# Mutations at the interface of a nanobody with nitrite reductase

The target is the small subunit of nitrite reductase (NADH) from Actinomycetes.

Target sequence: MITITEPVAARTWIPVCRLDDLEPGWGEAALIIDDHGAPAQVALFRLDDDNVYATSNTDPHTGAEVMARGIVGSRGDAPTVASPLHKEIYDLRTGAGLTDPELALRSYPVRLTDGTVELGLD

Starting nanobody, numbered sequentially rather than by an antibody scheme: EVQLLESGGGEVQPGGSLRLSCAASGFAISTSLMSWYRQAPGKQREWVSTILAGGNTYYAESVKGRFTISRDNAKNTLYLQMSSLRAEDTAVYYCAKNKILIIILGRSSPIDTYWGQGTLVTVKP

A model of the two together, with the target as the first chain:
């Protein structure tokens, strides 16, 4: 097996939902509360297949917790989400602003384990 | 050792009120993520309410506006004030200490959770 160049990170994987709970082509908001008491809203997006992406639910342009309601799409090979409020478009893989490169949408690691969507936290 | 002891359950008429208590030991509730869950006969345990270390509160839709979570940090005790009780509120109520809580699609995924032994609430017909 070819080893990955990235170092092993101290990352916690938490189960969020079943893949079948997510509607393809739509986002779903999750509230995450850790033992430090800091709540965070995360948007989970499922595309047409088994690809799930996770970002902050916070729209970087407006500060509103609305990204789960954004419009999923594509630009070339990049899966995207467009803000429902301001039309800014972000790359779902990286969080990079595609219409405004000074904006970025925080992205979270996601993996599937036996049909369970898991979110990677620091 | 973390221990949680629920009390205050009992029988109540529809529309009535009860206050549940959860005495905690082995840790400080003031710095903890604390929750109430309930389990009706033959059903899965479901999330009811959570209070954060900072004092913010969250509720399941089925109880919002009727139940209030609170705590007394000096007594290390968690509370659930229940009002406007209905037959569907009949359940064993559990106090819980959570490490992480995720709420999505009206469900929660508790992680590294300590549980109390439960207190029964029965809403009479």
């Amino acid at each position: 097996m070819i080893t990955i160049t990235e170092p092993v990170a101290a990352r916690t994987w938490i189960p969020v939902c079943r893949l079948d709970d997510l509607e393809p082509g739509w986002g779903e908001a999750a509230l995450i509360i850790d033992d430090h008491g800091a709540p965070a809203q995360v948007a989970l997006f499922r595309l047409d297949d088994d690809n799930v992406y996770a970002t902050s639910n916070t729209d970087p342009h407006t500060g509103a917790e609305v990204m789960a309601r954004g419009i999923v799409g594509s630009r070339g090979d990049a899966p995207t989400v467009a803000s429902p409020l301001h039309k800014e478009i972000y790359d779902l893989r990286t969080g990079a602003g595609l219409t405004d490169p000074e904006l970025a949408l925080r992205s979270y690691p996601v993996r599937l384990t036996d049909g369970t969507v898991e979110l990677g936290l620091d | 050792e973390v221990q949680l002891l629920e009390s205050g359950g009992g029988e109540v008429q529809p529309g009535g009120s009860l206050r549940l208590s959860c005495a905690a030991s082995g840790f400080a509730i003031s710095t903890s993520l604390m929750s109430w869950y309930r389990q009706a006969p033959g059903k899965q345990r479901e999330w009811v309410s959570t209070i954060l270390a900072g004092g913010n509160t969250y509720y399941a839709e089925s109880v919002k506006g009727r139940f209030t979570i609170s705590r007394d940090n000096a007594k290390n005790t968690l509370y659930l004030q229940m009002s406007s009780l209905r037959a569907e509120d009949t359940a064993v109520y559990y106090c819980a200490k959570n490490k992480i809580l995720i709420i999505i699609l009206g469900r929660s995924s508790p992680i590294d959770t300590y549980w109390g032994q439960g207190t029964l609430v029965t809403v009479k017909p």

All structures and binding effects described here come from prediction, and none has been measured.

## The central stretch of CDR3

The first variant carries I100Y, in the binder's third complementarity-determining region (CDR3), where Ile100 only grazes the target's Ile14, Ile33 and Asp34. The mutation is computed to be roughly neutral, and the starting design remains the current lead. Tyr100 rests more fully against Ile14 and Asp34, so there appears to be room for a ring, although the added contact brings no clear predicted gain.

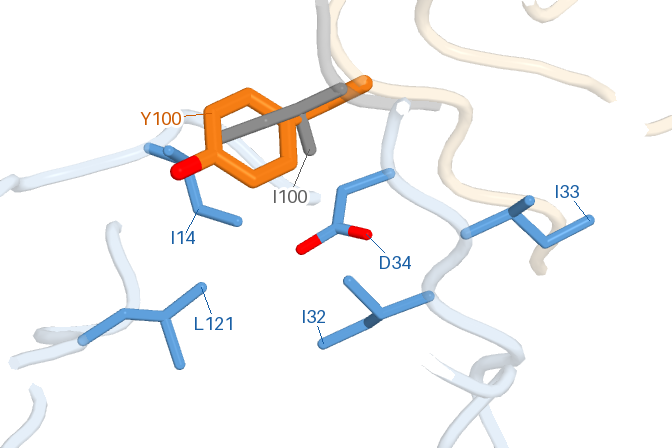
I100Y beside target Ile14, Ile33 and Asp34, with the old side chain in gray, the new one in orange and target residues in blue. Each close-up shows one of several predicted models, with close polar atoms joined by dashes; the text goes by what most predictions agree on, which may be fewer bonds.

K99Y replaces the binder's Lys99, whose backbone forms a hydrogen bond with that of target Asp35. By the model, this variant is less likely to bind than the current lead. It cannot be placed reliably on the target. Tyrosine could in principle make the same backbone bond, so the cost may lie in its bulk or in losing a positive charge near Asp35.

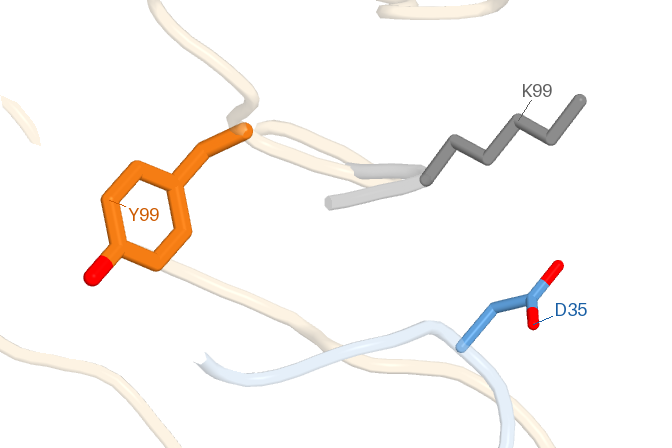
K99Y near target Asp35, with the variant superimposed on the earlier design's pose.

The binder's Ile103 lies against target Leu31 and shares a backbone hydrogen bond with it. Mutating it, as I103F, is computed to be unfavorable. No dependable arrangement of the complex emerges. Since both side chains are hydrophobic, the likelier difficulty is the shape of the rigid ring.

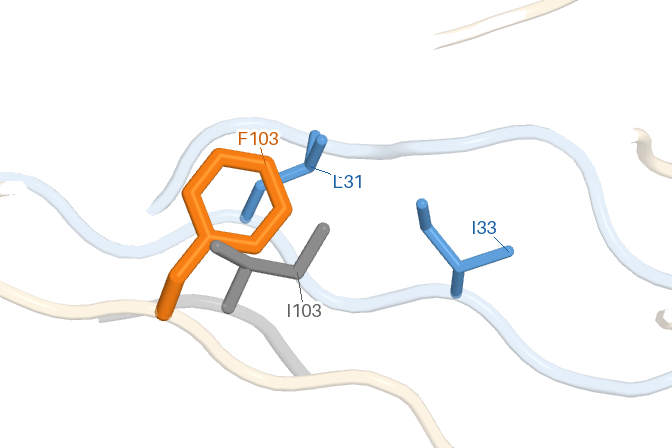
I103F with target Leu31 and Ile33.

I102Y alters the neighboring binder residue, which nestles among the target's Ile14, Val16 and Ile32. The model makes this variant less likely to bind than the current lead, and leaves its position uncertain. A cluster of aliphatic side chains plausibly suits isoleucine better than a larger ring tipped with a hydroxyl.

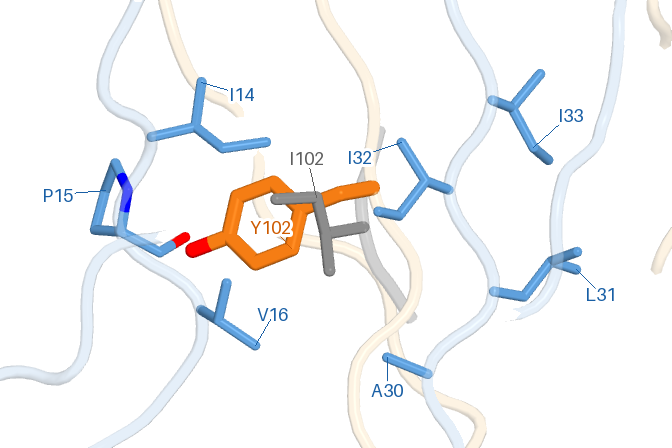
I102Y, overlaid on the earlier design's pose, among target residues including Ile14, Val16 and Ile32.

I103R puts arginine in place of the isoleucine that contacts target Leu31 through both backbone and side chain. The mutation is computed to be strongly unfavorable. There is no trustworthy bound structure to inspect, but holding a charge against a nonpolar leucine would be expected to cost hydration and return little.

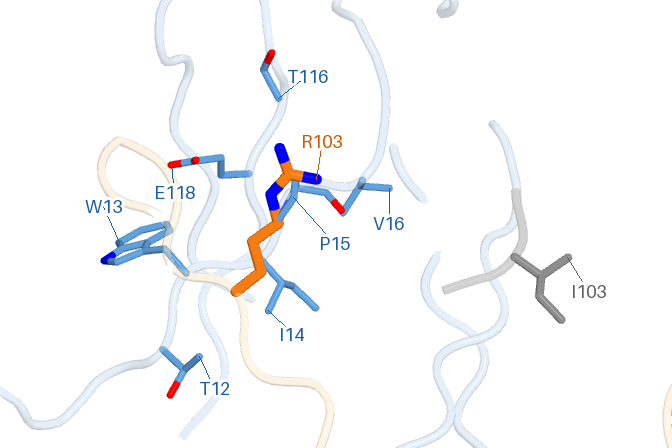
I103R, superimposed on the earlier design's pose, with target residues including Trp13, Ile14, Pro15 and Val16.

The next variant combines I100A, L101F and I111D. In the current lead, Ile100 lightly touches target Ile14, Ile33 and Asp34, Leu101 meets target Ile33 through its side chain and a backbone hydrogen bond, and Ile111 leans on target Ile14. Together the mutations are computed to be unfavorable, and the new contacts are unresolved. Lost nonpolar surface, a ring beside Ile33 or a charge beside Ile14 could each contribute.

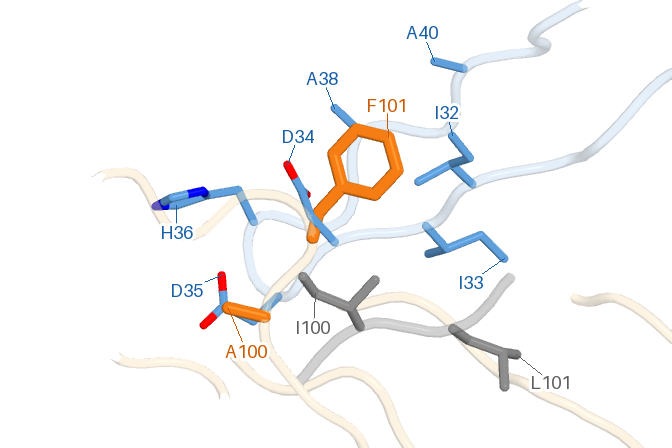
L101F and I100A, overlaid on the earlier design's pose, near target Ile32, Ile33, Asp34 and Asp35.

I100V removes a single carbon from the binder side chain that skirts target Ile14, Ile33 and Asp34. This variant is less likely to bind, by the model, and has no well-defined placement. Given that tyrosine is tolerated, the position may need a minimum of bulk, though such light contacts hardly explain the loss.

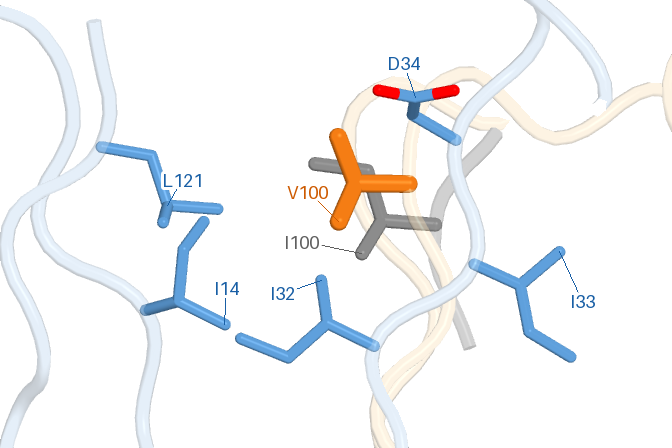
I100V with target Ile14, Ile32, Ile33, Asp34 and Leu121.

K99H returns to the binder lysine whose backbone pairs with target Asp35. The substitution is computed to be unfavorable, with the histidine's contacts left in doubt. Histidine and tyrosine are both aromatic and largely uncharged at neutral pH, so the two results suggest that lysine's charge or flexibility matters here.

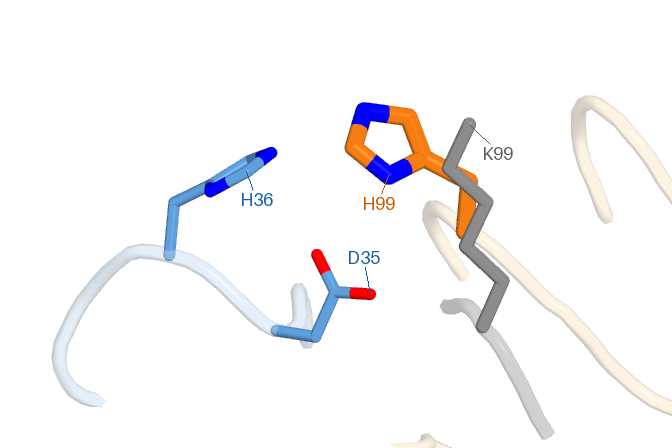
K99H beside target Asp35 and His36.

L33N, in CDR1, is tested together with L101S and I103Y. The binder's Leu33 and Leu101 both contact target Ile33, while Ile103 contacts target Leu31, and the two CDR3 residues also make backbone hydrogen bonds to their partners. Binding is less likely by the model, and the starting design is still the current lead. The variant finds no convincing position. Polar groups around Ile33 may be responsible, as may the ring at 103, which would agree with I103F.

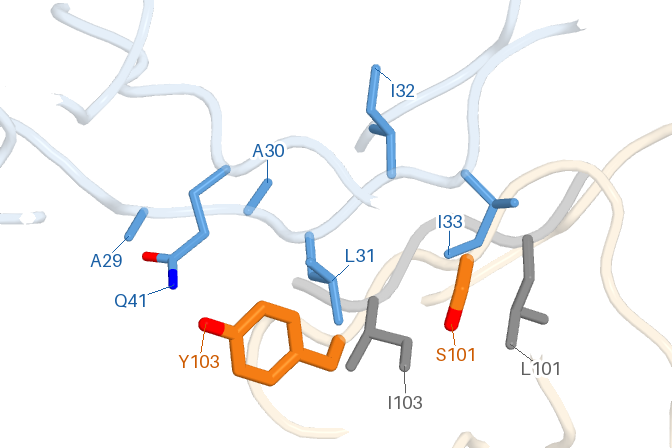
I103Y and L101S along target residues Ala29 to Ile33.

## The distal part of CDR3 and the CDR2 edge

S109T adds a methyl group to the binder's Ser109, which just reaches target Pro15 and Val16. The mutation is computed to be favorable, and this variant becomes the current lead. Thr109 sits against Pro15, probably because it offers the proline ring some nonpolar surface while keeping a hydroxyl.

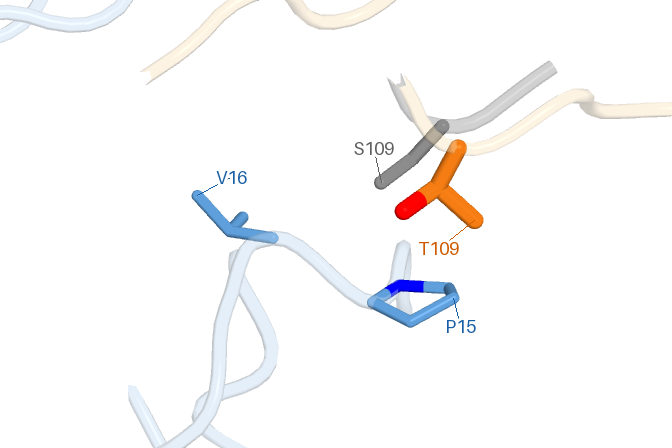
S109T with target Pro15 and Val16.

In CDR2, N56S changes a binder asparagine that has no persistent contact with the target. By the model, the variant is about as likely to bind as the current lead, and the mutation is not kept. Ser56 makes no lasting contact either, consistent with a position outside the interface.

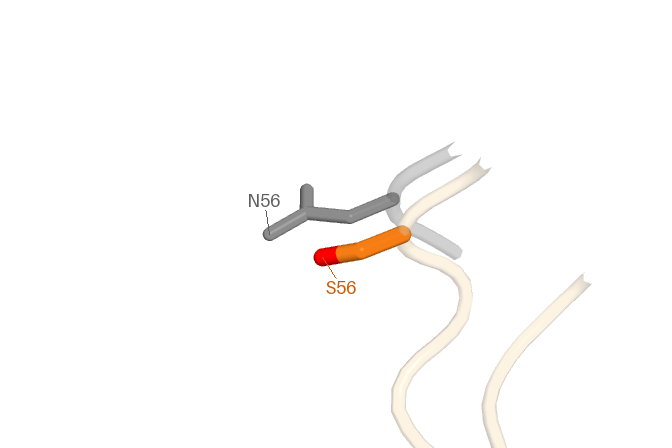
N56S, with no target residue near enough to be drawn.

Another variant brings together L101F, L105H and I111L. The binder's Leu101 pairs with target Ile33, Leu105 lies against target Asp21 and Glu28, and Ile111 touches target Ile14. The combination is computed to be strongly unfavorable, and it yields no reliable geometry. L101F also appears in an earlier unfavorable combination, which casts suspicion on a ring at 101, but it is never tested alone.

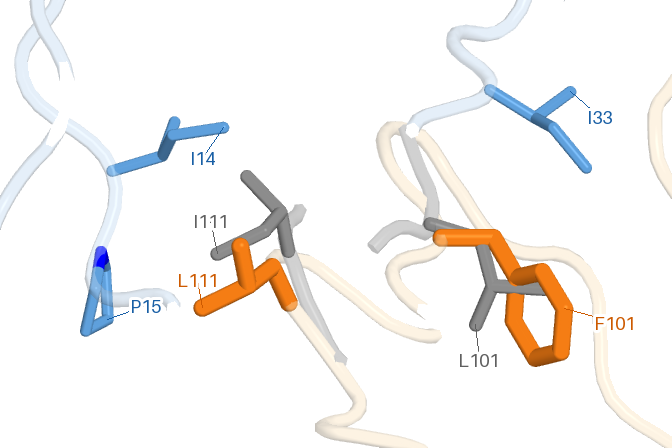
L101F and I111L with target Ile14, Pro15 and Ile33.

L52D introduces an acid into CDR2, where the binder's Leu52 rests on target Ile33. The model finds this variant more likely to bind, and it becomes the current lead, carrying both S109T and L52D. Asp52 only brushes target Ile33 and Pro39, so the contacts do not account for the gain. A short polar side chain may simply suit a partly exposed position.

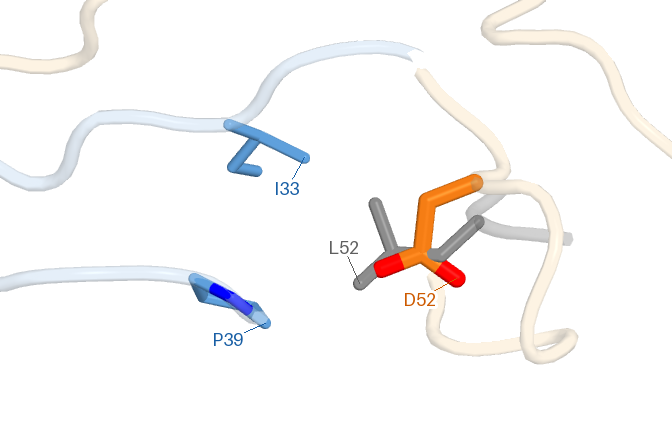
L52D beside target Ile33 and Pro39.

## The surface around target Leu31

N98P, I103M and S108V are made together in CDR3. Neither Asn98 nor Ser108 touches the target consistently, whereas Ile103 has its backbone bond and side-chain contact with target Leu31. The set is computed to be favorable, and all three mutations pass into the current lead. Met103 preserves both interactions with Leu31, Pro98 grazes target Asp35, and Val108 has no regular partner. Elsewhere, binder Ile100 loses a contact with target Ile32. Flexible methionine may adapt well to Leu31, or proline may stiffen the loop, but no single mutation can be credited.

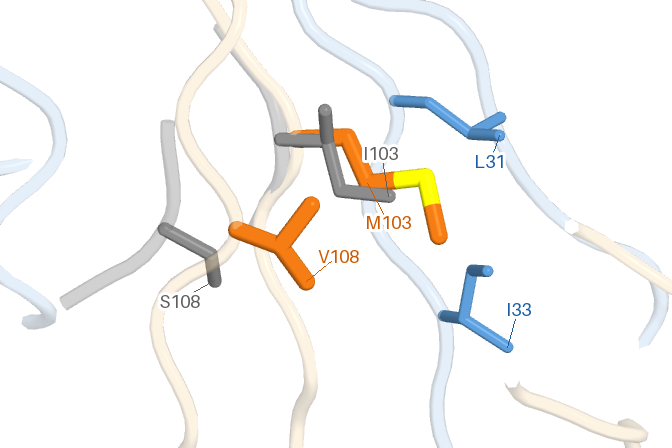
I103M and S108V, shown with target Leu31 and Ile33.

Y58G removes the side chain of the binder's Tyr58, a CDR2 residue that covers target Leu31 and Ile33. Compared with the current lead, the variant is less likely to bind, by the model, and is set aside. Gly58 maintains no contact with the target, which suggests that the ring provides useful burial of this nonpolar patch. Glycine may also loosen the backbone.

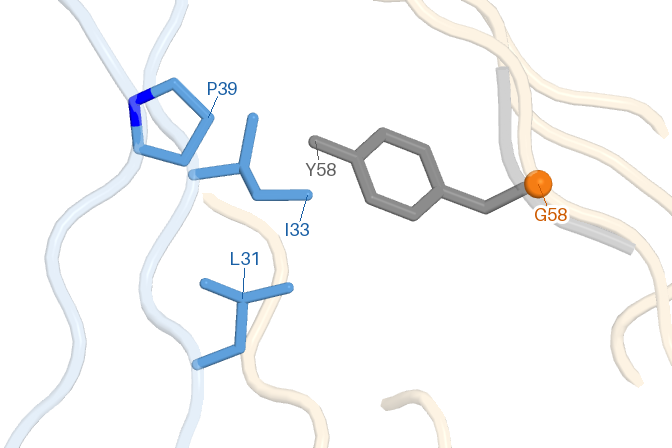
Y58G with target Leu31, Ile33 and Pro39.

M103W enlarges the binder methionine that now lies against target Leu31 and bonds to its backbone. This mutation is computed to be unfavorable, so methionine stays. Trp103 retains both interactions, but binder Ile102 loses its contact with target Ile32. The bulky indole may displace its neighbor, in keeping with the poor showing of phenylalanine at the same position.

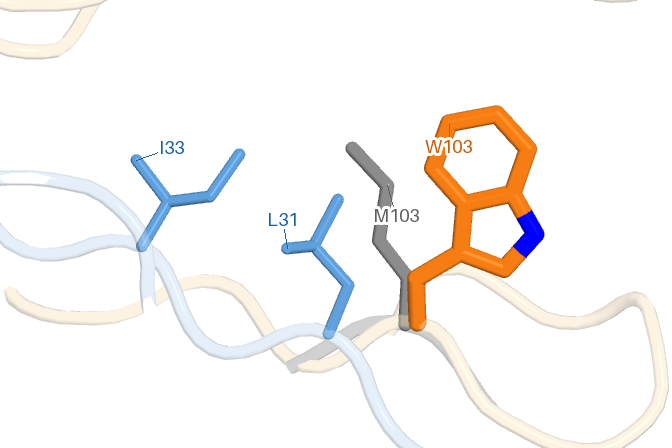
M103W beside target Leu31 and Ile33.

## The interface as a whole

The best design in the series carries L52D, N98P, I103M, S108V and S109T. By the model, it is far more likely to bind than the starting nanobody, and its interface is predicted with confidence.

Its sequence is: EVQLLESGGGEVQPGGSLRLSCAASGFAISTSLMSWYRQAPGKQREWVSTIDAGGNTYYAESVKGRFTISRDNAKNTLYLQMSSLRAEDTAVYYCAKPKILIMILGRVTPIDTYWGQGTLVTVKP

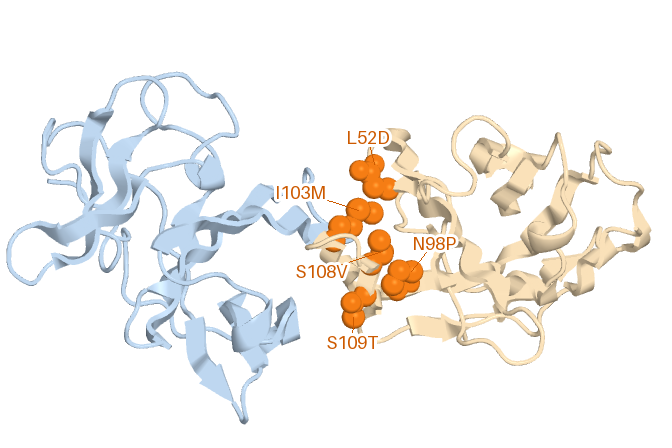
The final complex, with the target in pale blue, the binder in pale orange and the side chains that differ from the start as orange spheres.

The predictions favor a binder whose CDR3 runs alongside a target strand, with backbone hydrogen bonds from binder positions 101 and 103 to target Ile33 and Leu31. The side chains along this stretch are hydrophobic and nonaromatic. Leu101 and Met103 lie on their backbone partners, Ile102 fits among target Ile14, Val16 and Ile32, and Ile104 meets target Cys17, Glu28 and Ala30. Position 100, against target Ile14, accepts isoleucine or tyrosine.

Around this core, the model prefers tyrosine to glycine at binder position 58, threonine to serine at 109 and aspartate to leucine at 52. The binder's Leu33 covers target Ile33 to Asp35, Leu105 meets target Asp21 and Glu28, and Ile111 touches target Pro15. Salt bridges join binder Lys97 to target Asp35 and binder Arg107 to target Asp21, although these two binder residues, like Ile104, are never varied.

The predictions argue against aromatic rings at binder positions 99, 102 and 103, against shrinking Ile100 or stripping away Tyr58, and especially against arginine at 103. Changes at binder positions 33, 101, 105 and 111 occur only in unfavorable combinations, so keeping their aliphatic side chains is the cautious choice.